# Mutating a helical minibinder against an anti-sigma factor antagonist

The target, an anti-sigma factor antagonist from Eubacteriales: MLLKKDRRGSGLGSLEIKKQRNILIVSIYGEFDLSAADYCRRDIDQKMREYGAKHILFDLDGVTFIDSSGLGVILGRYRKVTEQGGKVAISNASPKILRILELAGLSRLISIYPDASNALRQLA

The starting binder, 66 residues long: NLKELKKFFRSIAKELLRTAKKIKSSGDDGDDDGDALEDAAFLLSLILKNAKAKIAEEEEKEKKKQ

A model of the two together, with the target as the first chain:
């Protein structure tokens, strides 16, 4: 399922999940909203178990829109990961997306970096 | 007013979390609805905490001006 597109079409572009060391890198493209939330939640949780990762990096470079459902997916994974002693980071949020993260309060909980390289260094 | 509004949304967050726990405990493991409700409850709680922190910051600013 690494490169398969969501069959929904114009909303979610794709979800890509890979592992680098103990870090699960979750790349989201398109709209991160109610239509994508259940799929993203399931696939992230499955890959965390399958790969045995400890940390998560959410790469939001491709995200054009996020709502409360998408924010919930991020927060829920943050709570699960930190309960197990892991860390969560966000990278590449556009100014629009960053403002939403700040308004919701996620920026107080989760470190946000301008690019993935910075985030990966801090998670290691 | 803002105080009453925060109490109202806080009670909604508690109800969402309680409902999510019932759904998950009914033996429907991996139920998307239960997971979504739990995530929603935690998000609402976070938003309320963040709003409270911002109000406290504004109150500190007002004290310094006086």
């Amino acid at each position: 399922m690494l490169l398969k597109k969501d069959r929904r079409g114009s909303g979610l572009g794709s979800l890509e999940i890979k592992k680098q060391r103990n870090i699960l890198i979750v790349s989201i493209y398109g709209e991160f909203d109610l239509s994508a939330a259940d799929y993203c939640r399931r696939d992230i949780d499955q890959k965390m178990r399958e790969y045995g990762a400890k940390h998560i990096l959410f790469d939001l470079d491709g995200v054009t829109f996020i709502d409360s459902s998408g924010l919930g997916v991020i927060l829920g994974r943050y709570r699960k990961v930190t309960e197990q002693g892991g860390k969560v980071a966000i990278s590449n949020a556009s100014p629009k997306i960053l403002r939403i993260l700040e308004l919701a309060g996620l920026s107080r909980l989760i470190s946000i970096y301008p690019d993935a390289s910075n985030a990966l260094r801090q998670l290691a | 007013n803002l105080k009453e509004l925060k109490k109202f949304f806080r009670s909604i967050a508690k109800e969402l979390l309680r409902t999510a726990k019932k759904i998950k405990s009914s033996g429907d493991d991996g139920d998307d609805d239960g997971d979504a409700l739990e995530d929603a409850a935690f998000l609402l709680s976070l938003i309320l905490k963040n709003a409270k922190a911002k109000i406290a910051e504004e109150e500190e600013k007002e004290k310094k001006k006086q």

The site had a nonpolar center, formed by target Leu71, Leu75, Ala104, Leu106 and Leu109. Target Arg41, Arg42 and Arg77 lay to one side, and the backbone of Glu102 and Leu103 to the other, near Arg108. The binder's second helix spanned all three regions.

Every structure and outcome here reflects a computer model's view of the interface, not a laboratory measurement. Each variant was made from, and compared with, the best design so far, called the parent sequence.

## Along the second helix

Asp39Arg and Ile47Pro, placed together in the starting binder, seemed highly unfavorable to predicted binding. Binder Asp39 had formed salt bridges with target Arg41 and Arg77, and Ile47 had rested against target Ala104. The variant could not be placed reliably on the target. Charge repulsion and a helix distorted by proline were both plausible causes.

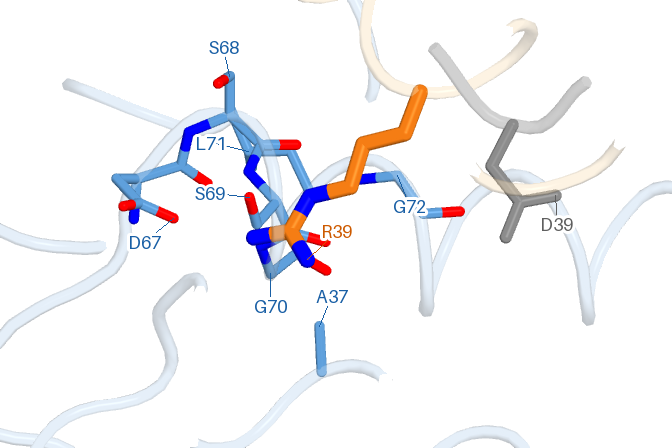
Asp39Arg, overlaid on the parent's pose near target Asp67 to Gly72, with the old side chain in gray, the new one in orange and target residues in blue. Dashes in these pictures mark polar contacts in a single prediction; the text goes by what most predictions agree on, which may be fewer bonds.

Checked in silico, Ser45Pro with Ile47Val looked like an upgrade, and became the parent sequence. Binder position 45 made no lasting target contact before or after, and Val47 kept the contact with target Ala104. The pose shifted, however: binder Lys7 reached target Met1, and Phe8 met target Leu3 and Leu103. Target Arg108 lost both its salt bridge with binder Glu57 and its proximity to the like-charged binder Lys54. The gain may have come from drawing the first helix into the interface.

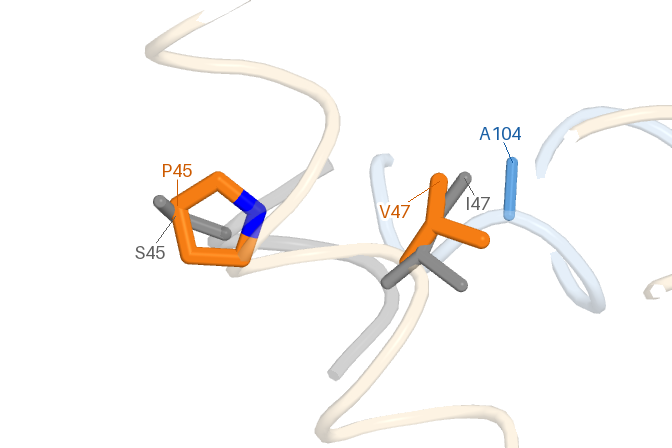
Ile47Val and Ser45Pro, with target Ala104.

Computationally, the binder carrying Ala36Asp and Phe42Asn bound far less favorably than the parent sequence. Binder Ala36 had only grazed target Asp38 and Arg41, while Phe42 had lain against target Leu75 and Arg79. No dependable pose emerged. Asparagine is a poor substitute for a ring covering nonpolar surface, and the new aspartate may have been repelled by target Asp38.

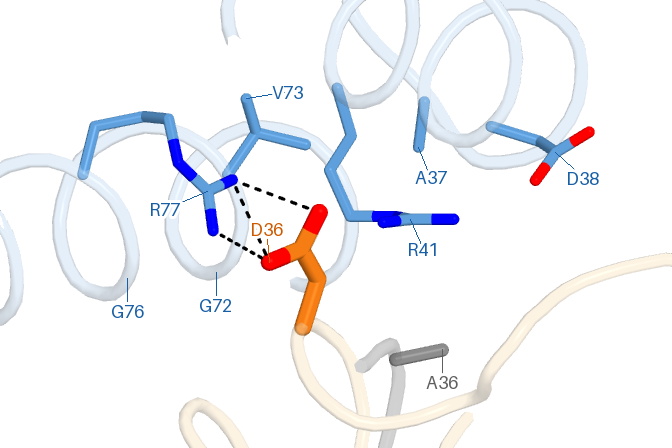
Ala36Asp, with target residues including Asp38, Arg41 and Arg77.

Introduced into the parent sequence, Leu46Ile and Asn50His produced a large loss in predicted binding. Binder Ile46 still touched target Leu75 and Leu109, but no longer Gly105 or Leu106. Binder Asn50 had hydrogen-bonded to the backbone of target Glu102 and Leu103, whereas histidine kept only the bond to Glu102. Elsewhere, binder Glu15 lost its hydrogen bonds to target Ser68. Both replacements were broadly similar in chemistry to the originals, which suggested that shape mattered here.

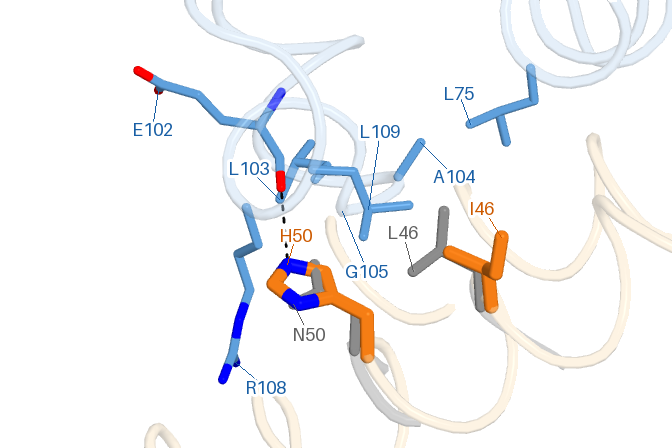
Asn50His and Leu46Ile, with target Leu75, Glu102 to Gly105, Arg108 and Leu109.

## The first helix and its neighbors

Once Leu16Ile was in place, the binder was predicted to hold the target much more tightly, and the mutation was carried forward. Both side chains sat against target Ser68, so the local contact did not explain the gain. Farther away, binder Asp35 acquired salt bridges with target Arg77 and Lys80, while binder Ser11, Thr19 and Lys22 gave up contacts with target Leu3, Ser69 and Leu34, respectively. A small repacking may have seated the binder better against the basic patch.

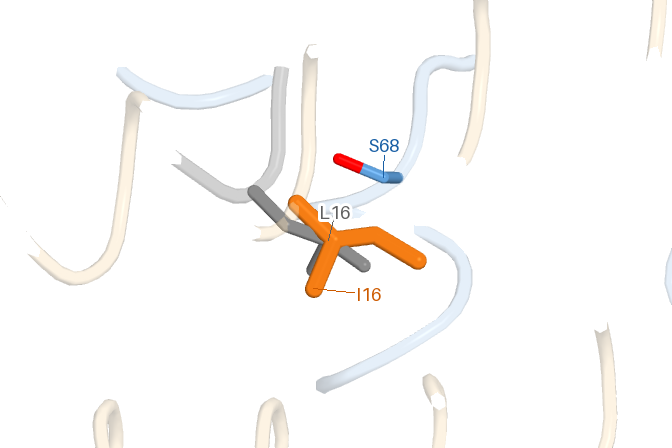
Leu16Ile, with target Ser68.

The binder bearing Phe8Val and Phe9Ile underperformed the parent sequence in the prediction. Both rings had leaned on target Leu103. Binder Val8 retained only the contact with target Leu2, and Ile9 had no consistent partner. The smaller side chains, although hydrophobic, apparently lacked the necessary reach.

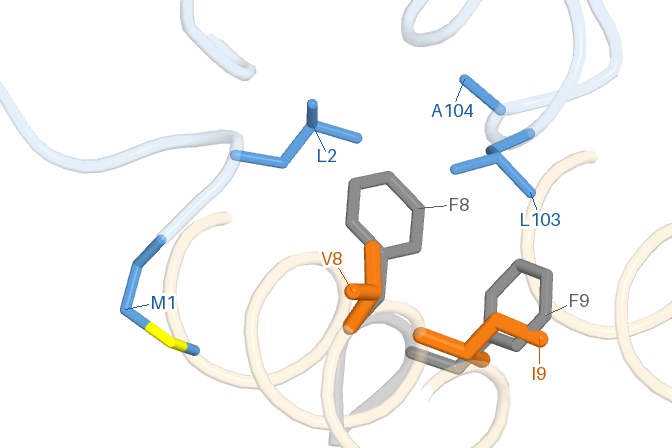
Phe8Val and Phe9Ile, with target Met1, Leu2, Leu103 and Ala104.

Ile12Asn and Leu43Val, placed in the parent sequence, appeared strongly unfavorable to modelled binding. Binder Leu43 had nestled among target Ser68, Leu71 and Leu75, while Ile12 had brushed target Ser68, Leu71 and Ala104. The model found no convincing arrangement for the variant. Shortening a central leucine and putting an amide beside nonpolar surface could each have contributed.

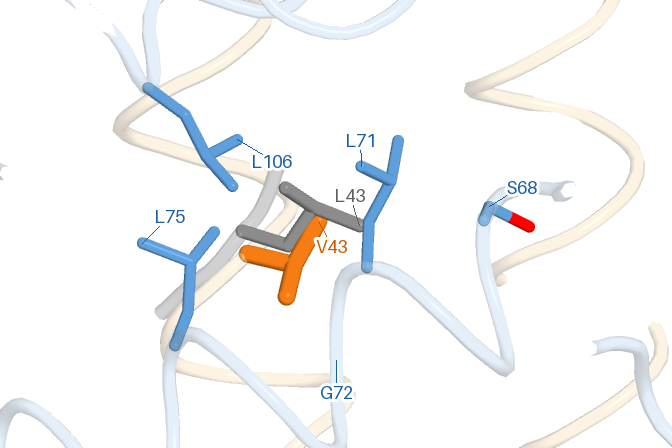
Leu43Val, with target Ser68, Leu71, Gly72, Leu75 and Leu106.

Tested in silico, Ile12Lys with Glu15Gln looked like a major downgrade. Binder Lys12 made no persistent target contact. Gln15 removed a negative charge near target Asp67 and kept the hydrogen bond to the backbone of target Ser68, but lost the bond to its side chain. Binder Phe8 also left target Leu2. Any relief of repulsion seemed outweighed by these losses or by lysine's charge in a nonpolar setting.

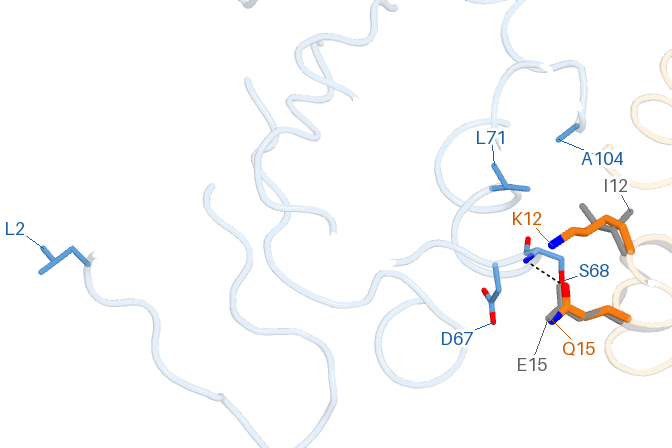
Glu15Gln and Ile12Lys, with target Leu2, Asp67, Ser68, Leu71 and Ala104.

## The edge near target Leu103 and Arg108

Computationally, the binder carrying Ala53Ile and Lys54Ile bound more favorably than the parent sequence, and replaced it. Neither original residue had been in steady contact with the target in that parent. Binder Ile54 now lay against target Leu103, and Ile53 skimmed target Arg108. Extra nonpolar cover for Leu103 was a likely explanation, although neither mutation was tried alone.

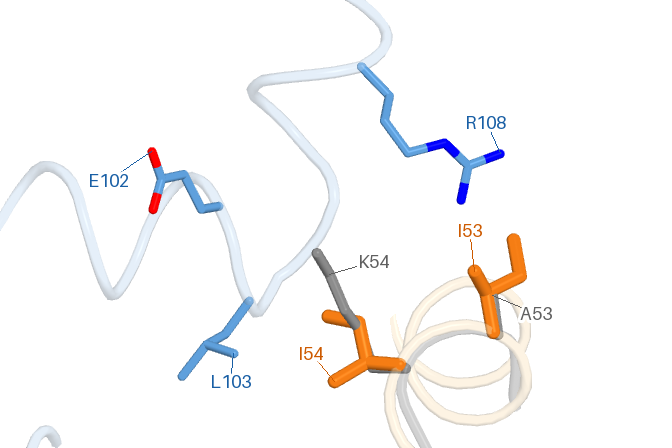
Lys54Ile and Ala53Ile, with target Glu102, Leu103 and Arg108.

## The nonpolar center and its polar flanks

Introduced into the parent sequence, Asp32Arg and Leu43Val caused a steep drop in computed binding. Binder Asp32 had formed a salt bridge with target Arg42, despite sitting near target Asp38, and arginine engaged neither. Binder Val43 kept target Leu75 but lost Ser68 and Leu71. The variant thus gave up both a peripheral charge pair and central packing, and their costs could not be separated.

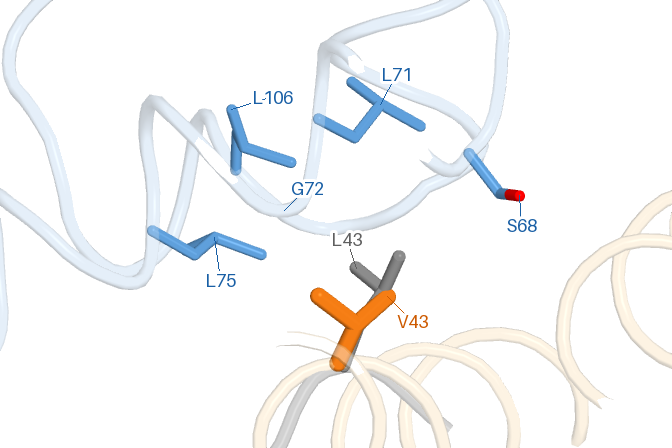
Leu43Val, shown beside target Ser68, Leu71, Gly72, Leu75 and Leu106.

Once Thr19Arg and Asn50Ser were made, the binder was expected to bind far more loosely. Binder Thr19 had touched target Leu34, and Asn50 had hydrogen-bonded to target Arg108 and the backbone of Glu102 and Leu103. The variant had no trustworthy pose. Serine may have been too short to bridge those groups, and arginine may have fitted poorly beside Leu34.

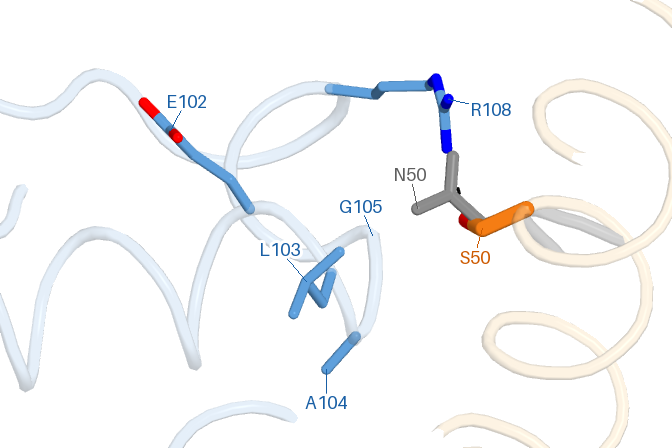
Asn50Ser, with target Glu102 to Gly105 and Arg108.

The binder bearing Ile16Val and Leu43Met fell far short of the parent sequence in the model. Binder Val16 scarcely reached target Ser68. Met43 kept leucine's partners and added target Gly72, yet binder Glu15 lost its bond to the target Ser68 backbone, and binder Lys7 and Leu46 parted from target Met1 and Gly105, respectively. A longer side chain can gain contact locally while unsettling its neighbors, though the shortened residue 16 could equally have been responsible.

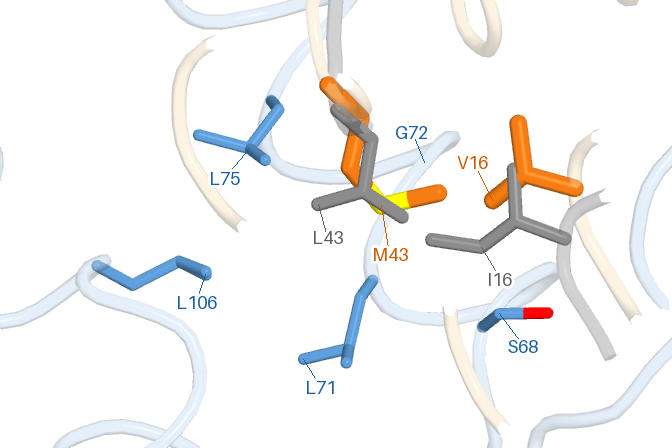
Leu43Met and Ile16Val, with target Ser68, Leu71, Gly72, Leu75 and Leu106.

Thr19Gln and Asn50Ser, placed in the parent sequence, seemed very unfavorable to predicted binding. The parent's contacts with target Leu34 and the Glu102 region gave way to an uncertain pose. Neutral glutamine at binder position 19 fared like arginine, which cast suspicion on the shared Asn50Ser without excluding a need for a small residue at 19.

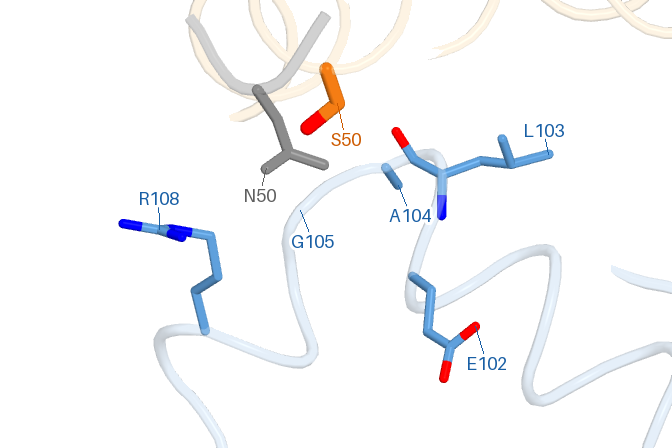
Asn50Ser, shown beside target Glu102, Leu103, Ala104, Gly105 and Arg108.

Checked in silico, Ile12Met looked like a wash, and was not kept. In this parent, binder Ile12 rested on target Leu3. Methionine preserved that contact and also reached target Leu71, with no evident benefit. The position appeared to tolerate another nonpolar side chain of similar size.

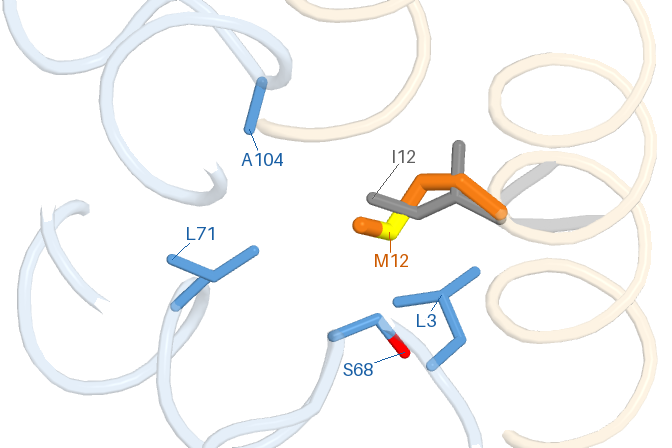
Ile12Met, with target Leu3, Ser68, Leu71 and Ala104.

Computationally, the binder carrying Lys49Pro and Asn50Ser bound much less favorably than the parent sequence. Binder Lys49 had had no regular target partner, yet the variant could not be positioned with confidence. Serine again may have broken the hydrogen bonding around target Glu102. Proline, which lacks a backbone amide hydrogen, may also have disturbed the helix here, even though it had been accepted at position 45.

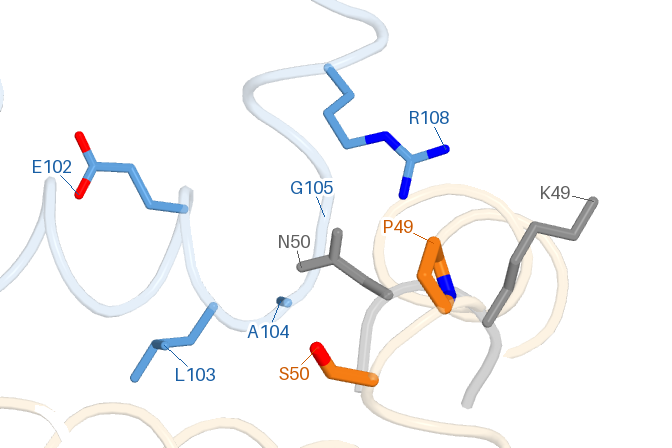
Asn50Ser and Lys49Pro, overlaid on the parent's pose, with target Glu102 to Gly105 and Arg108.

Introduced into the parent sequence, Phe42Leu produced little net change in predicted binding, so phenylalanine stayed. Leucine covered the same target residues, Leu75 and Arg79, suggesting that nonpolar bulk mattered more than aromaticity. Binder Asp35 and Glu38 lost salt bridges with target Arg77 and Arg79, respectively, at no apparent overall cost.

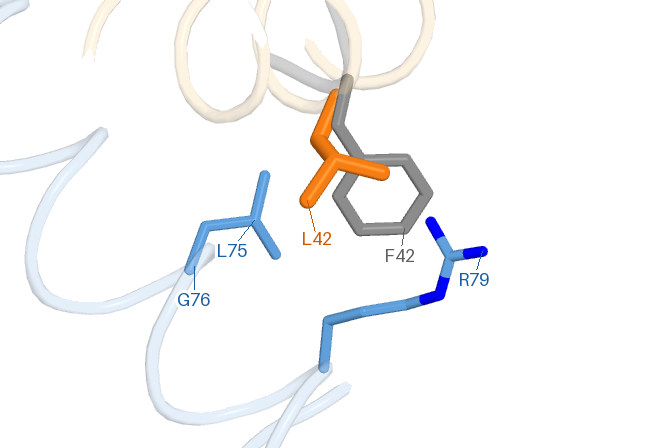
Phe42Leu, with target Leu75, Gly76 and Arg79.

Once Phe42Asp and Asn50Ser were installed, the binder was predicted to grip the target much more weakly. No reliable pose remained. Aspartate at binder position 42 might in principle have paired with target Arg79, but offered little to cover Leu75. Like every variant containing Asn50Ser, this one also removed the amide that had bonded to the target backbone.

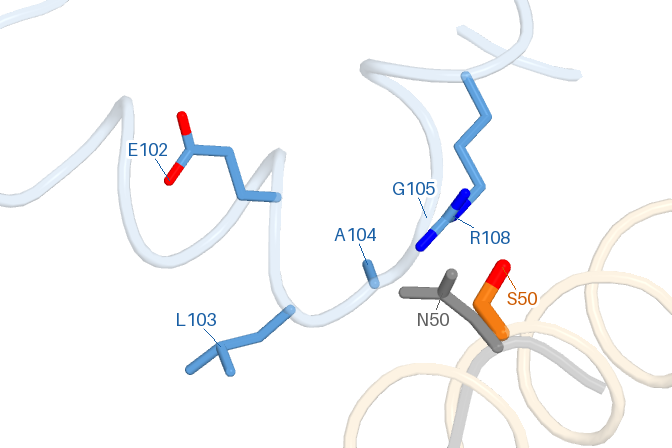
Asn50Ser, with target Arg108 and the stretch from Glu102 to Gly105.

## The whole interface

The best design carried Leu16Ile, Ser45Pro, Ile47Val, Ala53Ile and Lys54Ile. Its predicted binding was far better than that of the starting binder, and its interface was modelled with confidence.

Its sequence: NLKELKKFFRSIAKEILRTAKKIKSSGDDGDDDGDALEDAAFLLPLVLKNAKIIIAEEEEKEKKKQ

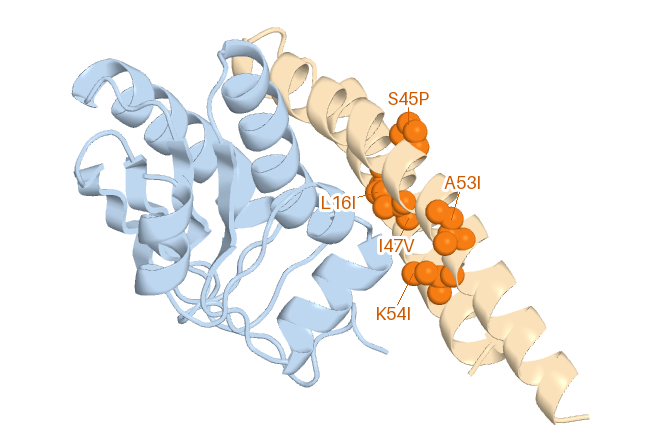
The final complex, with the target in pale blue, the binder in pale orange and the side chains that differ from the start as orange spheres.

At the center, the predictions favored closely fitted nonpolar side chains on the binder: phenylalanine or leucine at 42 and leucines at 43 and 46, all around target Leu75, with Val47 on target Ala104. They also favored covering target Leu103 with binder Phe8, Phe9 and Ile54, and keeping isoleucine or methionine at 12. Binder Ile16, against target Ser68, was the only gain traced to a single mutation.

On the flanks, the favored designs presented binder Asp32, Asp35 and Asp39 to the target's basic patch, Glu15 to target Ser68, and Asn50 to the backbone of target Glu102 and Leu103. The predictions disfavored variants with arginine at binder position 32 or 39, polar residues at 12 or 42, smaller residues at 8 and 9, proline at 47 or 49, or replacements for Glu15, Thr19, Leu43, Leu46 or Asn50. Each of those warnings came from paired mutations, so none established the cost of one substitution alone.